A binder for this site on a GFA family protein from a Deltaproteobacteria bacterium faced a mixed chemical problem: it had to cover strands and loops where nonpolar side chains lay among arginines, lysine and histidines. The starting design was an 82-residue minibinder that met this surface with three helices and a loop.

Target sequence: MAEQTLKGSCLCKSVRYEVSTPFMRFGHCYCSRCRKATGGVRSTNIAVPIAQFRWTQGDNWIKRFDLPEAKSFARQICANCNCPIPHASRDGTRAIVPAGTLDDVPPGKPAAHGHWSSRVPWVEVNESELPCTD

Starting binder: QSEAERFRELKREDRRLVAEHFNIVMHGDKEDYRKILKEMQAFLKLVKEFVPVARDRKYKDEAEEIREDMERSIVLAKIVLA

The complexes were modelled, and every binding outcome is a prediction drawn from them, not a measurement. Each candidate carried swaps in the binder and was compared with the baseline, the best design up to that point.

The R15W+V80F candidate was predicted to bind far more weakly than the baseline. Binder R15, on helix 1, had rested against target P131, and V80, on helix 3, against target M24 and T93. Either aromatic ring may have been too bulky, but no reliable pose emerged to show which.

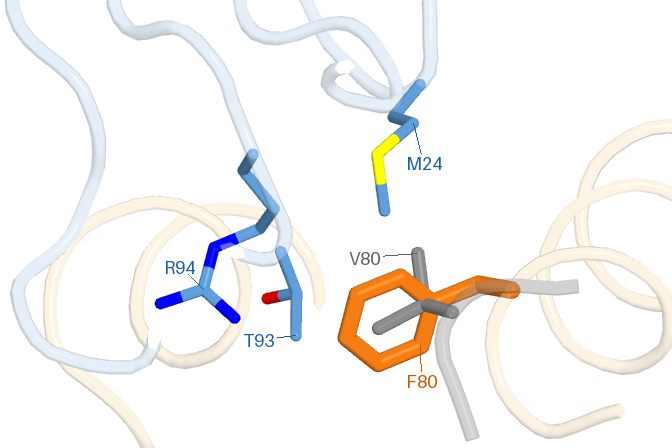
V80F is shown beside target M24, T93 and R94, with the old side chain gray, the new one orange and target residues blue. Throughout, dashed lines are the polar contacts of just the one model drawn; the text goes by what most predictions agree on, which may be fewer bonds.

My read on D69G+R72Q was a probable loss in predicted affinity. On helix 3, glutamine preserved the contact with target P22, whereas glycine gave up the salt bridge to target R25. The missing charge pair was the likelier cause.

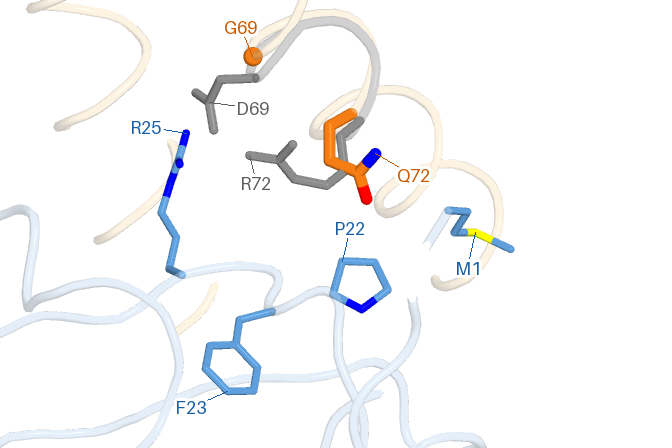
R72Q and D69G are shown with target P22, F23 and R25.

In the H21Q+D29N candidate, predicted recognition of the target was far poorer. Binder H21 had lain against target R25 and hydrogen-bonded to it, while D29, in the loop, had paired with target K71. The new complex was too uncertain to reveal what became of either contact.

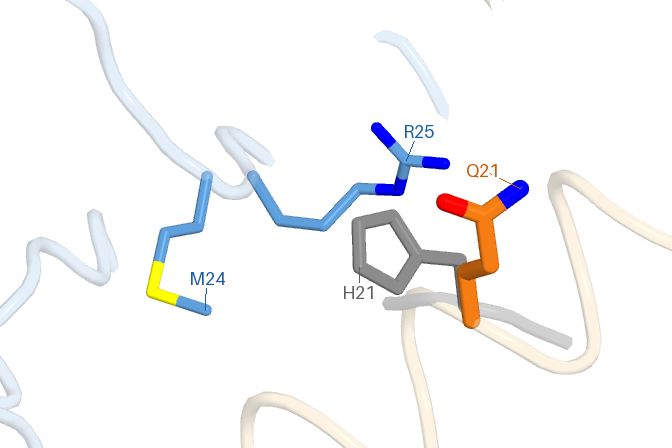
H21Q is shown with target M24 and R25.

With F22Y+R72E, computed affinity worsened. Binder F22 had nestled against target R25 through H28, A112 and G114. Tyrosine added hydrogen bonds to the backbone of target G27 and H28 but left target F26, and binder V25 left target A47. E72 still touched target P22. These mixed changes did not clearly explain the decline.

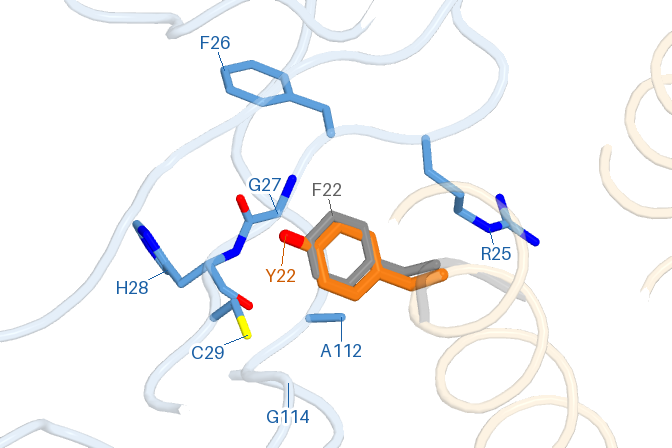
F22Y is shown with target R25, F26, G27, H28, A112 and G114.

V25L+R72I came out as a neutral change in the prediction. On helix 1, leucine kept valine's contacts with target M24, R25 and A47, along with the backbone hydrogen bond to target R94. Isoleucine still reached target P22, suggesting that this contact needed no charge.

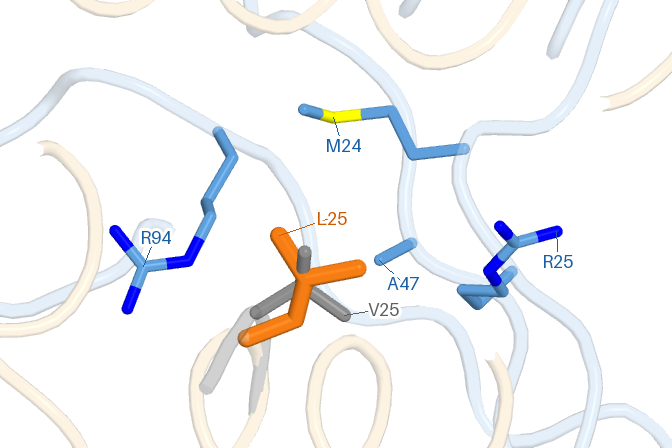
V25L is shown with target M24, R25, A47 and R94.

The F22W+N23E candidate's predicted binding paralleled the baseline's. Tryptophan covered much the same patch, trading target G114 for N45 and hydrogen-bonding to the backbone of target H28. Glutamate retained asparagine's hydrogen bond to target H115, so both side chains apparently did their predecessors' jobs.

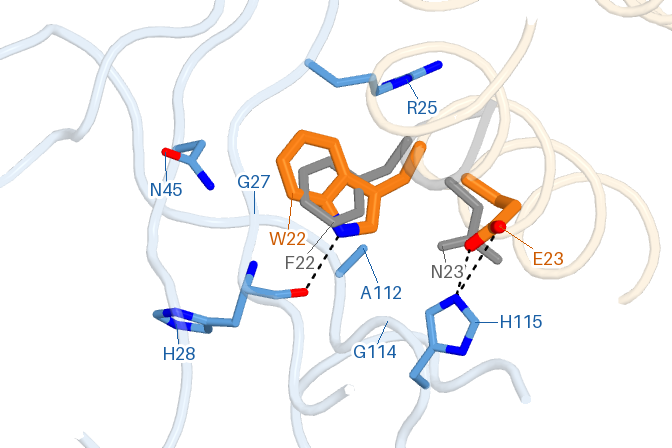
F22W and N23E are shown with target H28, N45, G114 and H115.

R15H+I24L probably made no real difference to predicted affinity. Histidine leaned on target P131 as arginine had, and leucine, like isoleucine, only grazed target R94. Neither helix 1 swap altered the interface much.

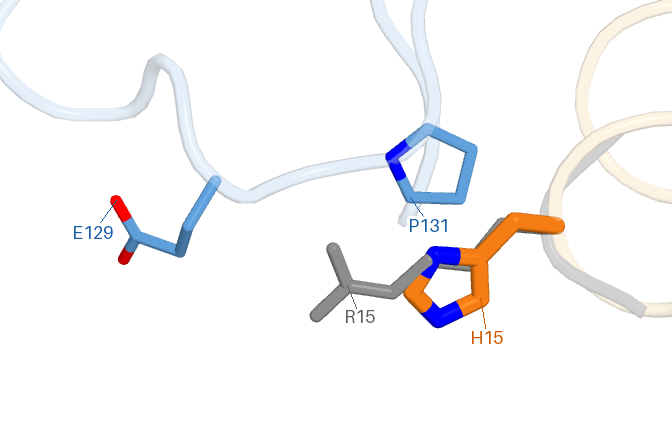
R15H is shown with target E129 and P131.

In the D14Y+N23P candidate, predicted recognition improved. Position 14 on helix 1 made no lasting target contact before or after, and proline surrendered the hydrogen bond to target H115. Elsewhere, binder Y33 and L76 gained contacts with target R94 and binder H27 with target F73, while other contacts lapsed. A subtle reseating may have helped, but the swapped residues' own contacts did not explain the gain. This candidate became the baseline.

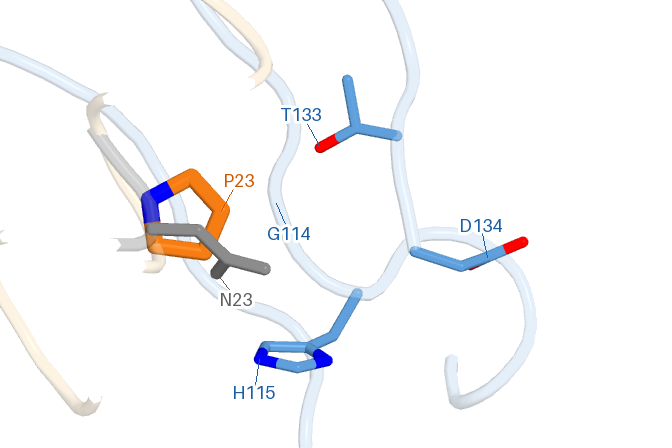
N23P is shown with target H115 and T133.

With F22N+S73E, computed affinity fell sharply. Asparagine replaced the ring's broad packing with a hydrogen bond to target R25, and on helix 3 glutamate turned serine's hydrogen bond to that arginine into a salt bridge. The binder shifted, and its V18 and H21 stopped packing against target R25. The new polar contacts seemed a poor exchange for buried nonpolar surface.

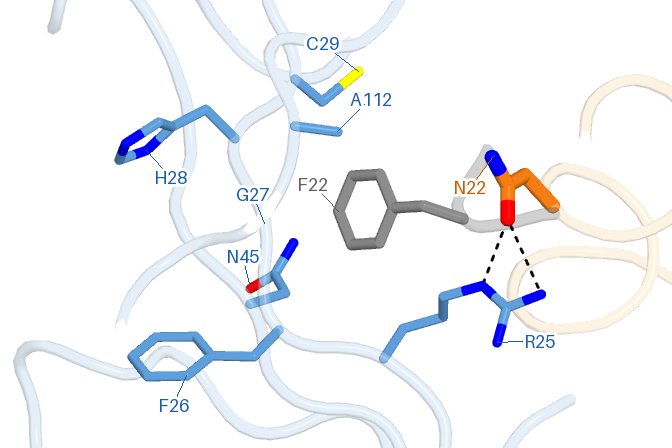
F22N is shown with target R25, F26, G27, H28 and A112.

P23D+Y33L amounted to a predicted improvement. Aspartate restored a hydrogen bond to target H115, and probably suited the middle of a helix better than proline. Leucine, on helix 2, gave up tyrosine's hydrogen bond to target R94, while binder V25 settled against target M24, R25 and A47. Neither swap could be credited alone, and both were carried forward with D14Y as the new baseline.

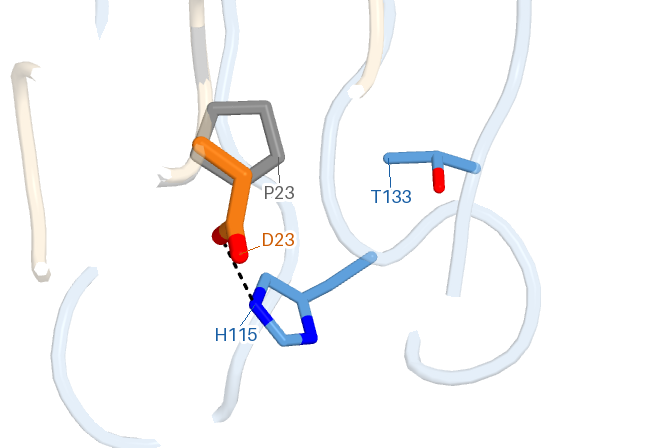
P23D is shown with target H115 and T133.

The D23R+V80L candidate was predicted to underperform the baseline by a wide margin. Arginine lost the hydrogen bond to target H115 and merely brushed it. Leucine kept valine's contacts with target M24, P49, T93 and R94. The charge reversal was a plausible cause, though crowding at position 80 could also have contributed.

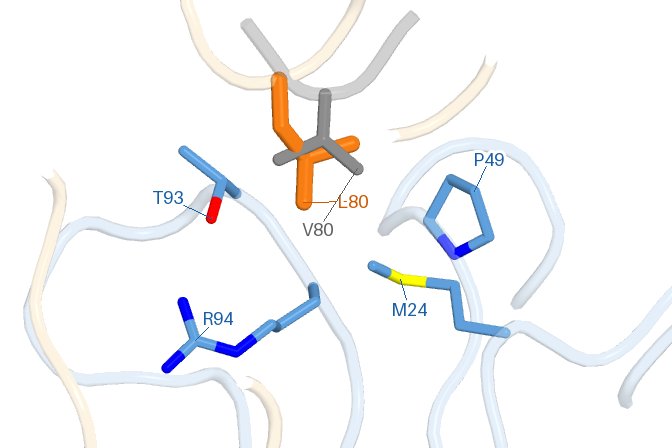
V80L is shown with target M24, P49, T93 and R94.

My read on A19G+L76M was that predicted affinity probably stayed level. On helix 1, glycine left target P131 and scarcely reached T133. On helix 3, methionine held leucine's contacts with target P22, M24 and P49 and added F23. The changes may have been minor or may have cancelled.

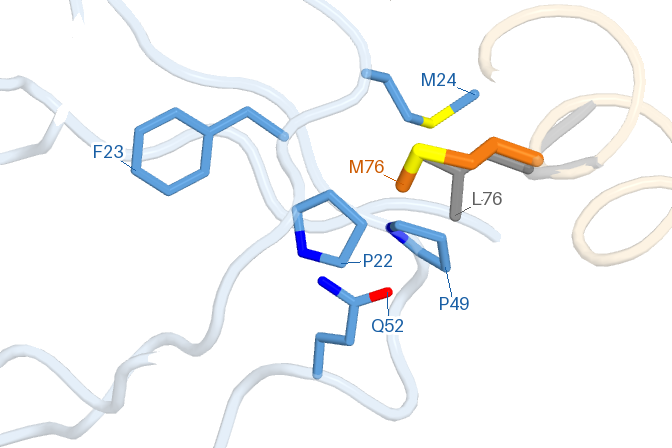
L76M is shown with target P22, F23, M24 and P49.

In the R15M+K30R candidate, predicted recognition equalled the baseline's. Methionine stayed on target P131 but lost arginine's hydrogen bond to the backbone of target E129. On helix 2, R30 engaged target D91 and T93, which lysine had only skimmed, without a net benefit.

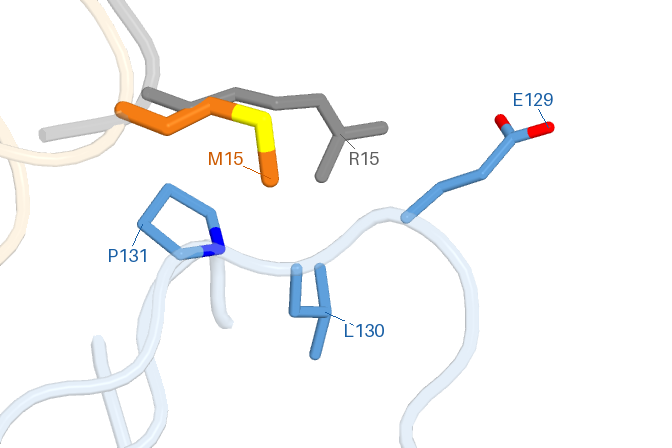
R15M is shown with target E129, L130 and P131.

With M26F+L76A, computed affinity worsened. On helix 1, phenylalanine added target R25 and I46 to methionine's contacts with target N45, A47 and I96. Alanine kept only target M24, leaving P22 and P49, and binder R15, V18 and F22 also lost contacts. Either the thinner packing on helix 3 or a ring nudging helix 1 could have been responsible.

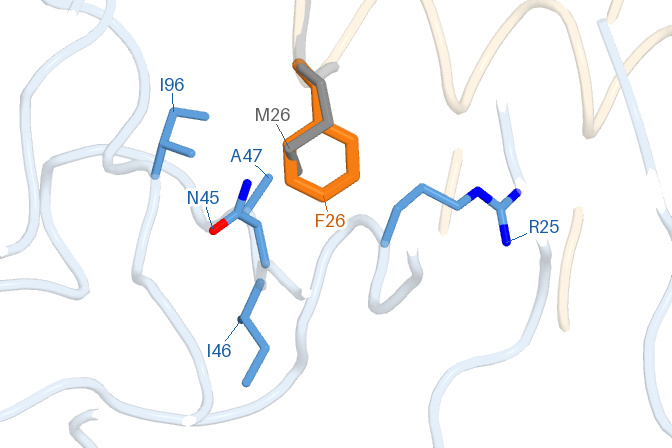
M26F is shown with target R25, N45, I46, A47 and I96.

F22L+D29N was, in the prediction, a neutral change. Leucine still covered target R25, G27 and A112, though not F26 or H28, so an aromatic ring seemed optional. Asparagine lost the salt bridge to target K71 at no evident cost. That made H21Q the likelier source of the earlier H21Q+D29N loss, although the baseline had since changed.

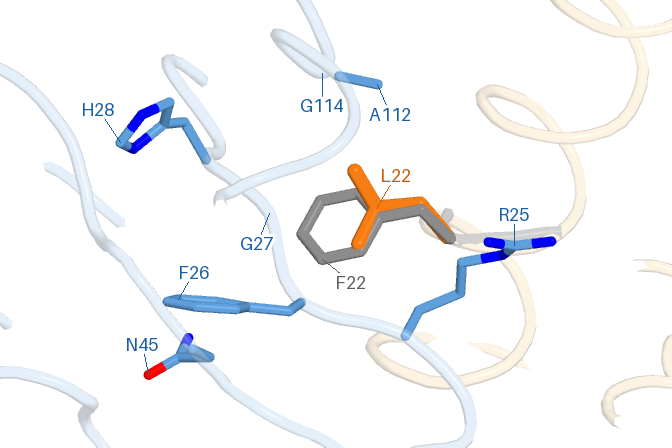
F22L is shown with target R25, F26, G27, H28 and A112.

The D69A+R72S candidate's predicted binding fell far below the baseline's. Alanine could not pair with target R25, and serine no longer reached target P22. Binder V18 and H21 also lost contacts with target R25, suggesting that D69 had held the arginine in position for helix 1.

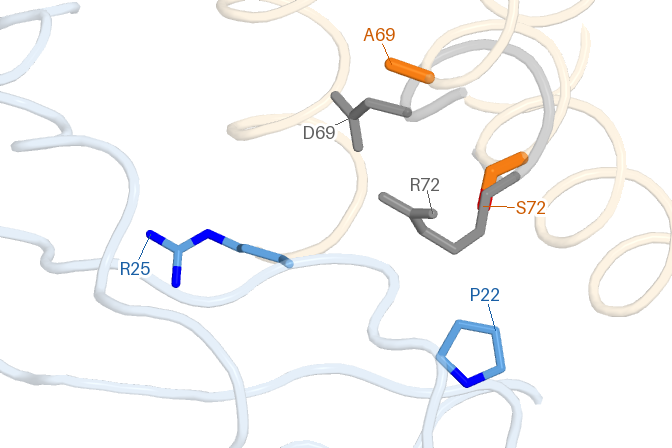
R72S and D69A are shown with target P22 and R25.

I read D69Y+R72M as a probable large loss in predicted affinity. Methionine maintained the contact with target P22, but tyrosine abandoned the salt bridge and only grazed target M24. The same helix 1 contacts with target R25 disappeared, so bulk appeared to be no substitute for the carboxylate.

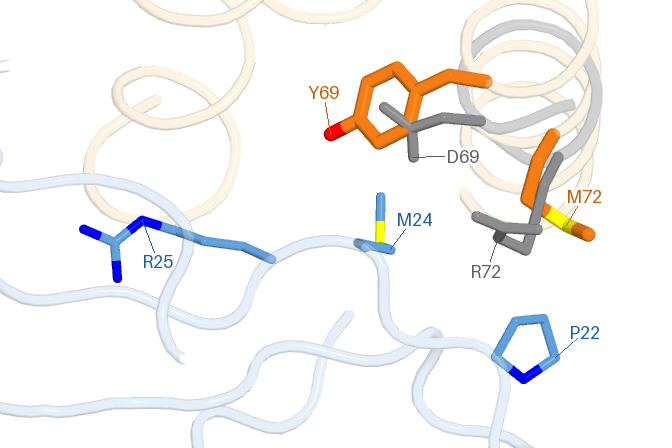
R72M and D69Y are shown with target P22, M24 and R25.

In the D29L+R72G candidate, predicted recognition matched the baseline's. Leucine lay against target K71 and D91 without a salt bridge, and glycine let go of target P22. Since even removing side chain 72 was tolerated here, the losses in the candidates that changed both 69 and 72 most likely came from giving up D69.

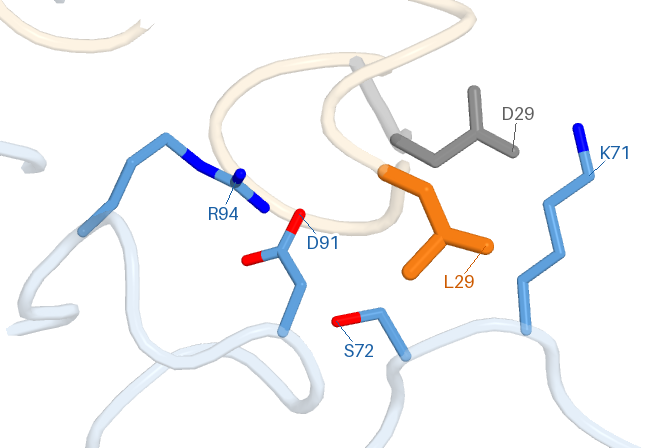
D29L is shown with target K71, S72, D91 and R94.

The best design overall was the one produced by P23D+Y33L. It differed from the start by D14Y+N23D+Y33L and was predicted to bind far better, with a confidently modelled interface.

Final binder: QSEAERFRELKREYRRLVAEHFDIVMHGDKEDLRKILKEMQAFLKLVKEFVPVARDRKYKDEAEEIREDMERSIVLAKIVLA

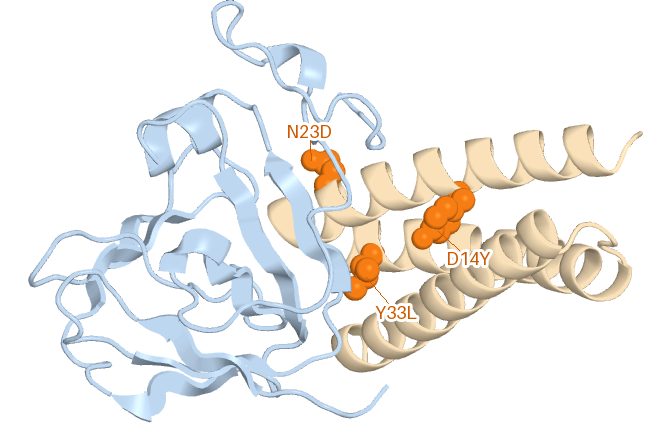
The final complex is shown with the target pale blue, the binder pale orange and side chains that differ from the start as orange spheres.

Taken together, the predictions favored a binder organized around target R25, with aspartate at binder position 69 for a salt bridge, and histidine at 21 and serine at 73 for hydrogen bonds. Beside that network, binder position 22 favored a sizeable hydrophobic side chain, with phenylalanine, tryptophan and leucine all accommodated. The best design placed aspartate at 23, facing target H115, though that hydrogen bond was not essential. Valine or leucine at binder 25, methionine at 26, leucine or methionine at 76 and valine at 80 supplied the nonpolar packing around target M24, A47 and P49. Binder positions 15, 29 and 72 were more forgiving.

Because swaps came in pairs, the warnings remain inferences. The predictions argued most consistently against removing the acid at binder 69. They also cautioned against glutamine at 21, asparagine or tyrosine at 22, arginine at 23, alanine at 76 and side chains larger than valine at 80, and left tryptophan at 15, phenylalanine at 26 and glutamate at 73 under suspicion.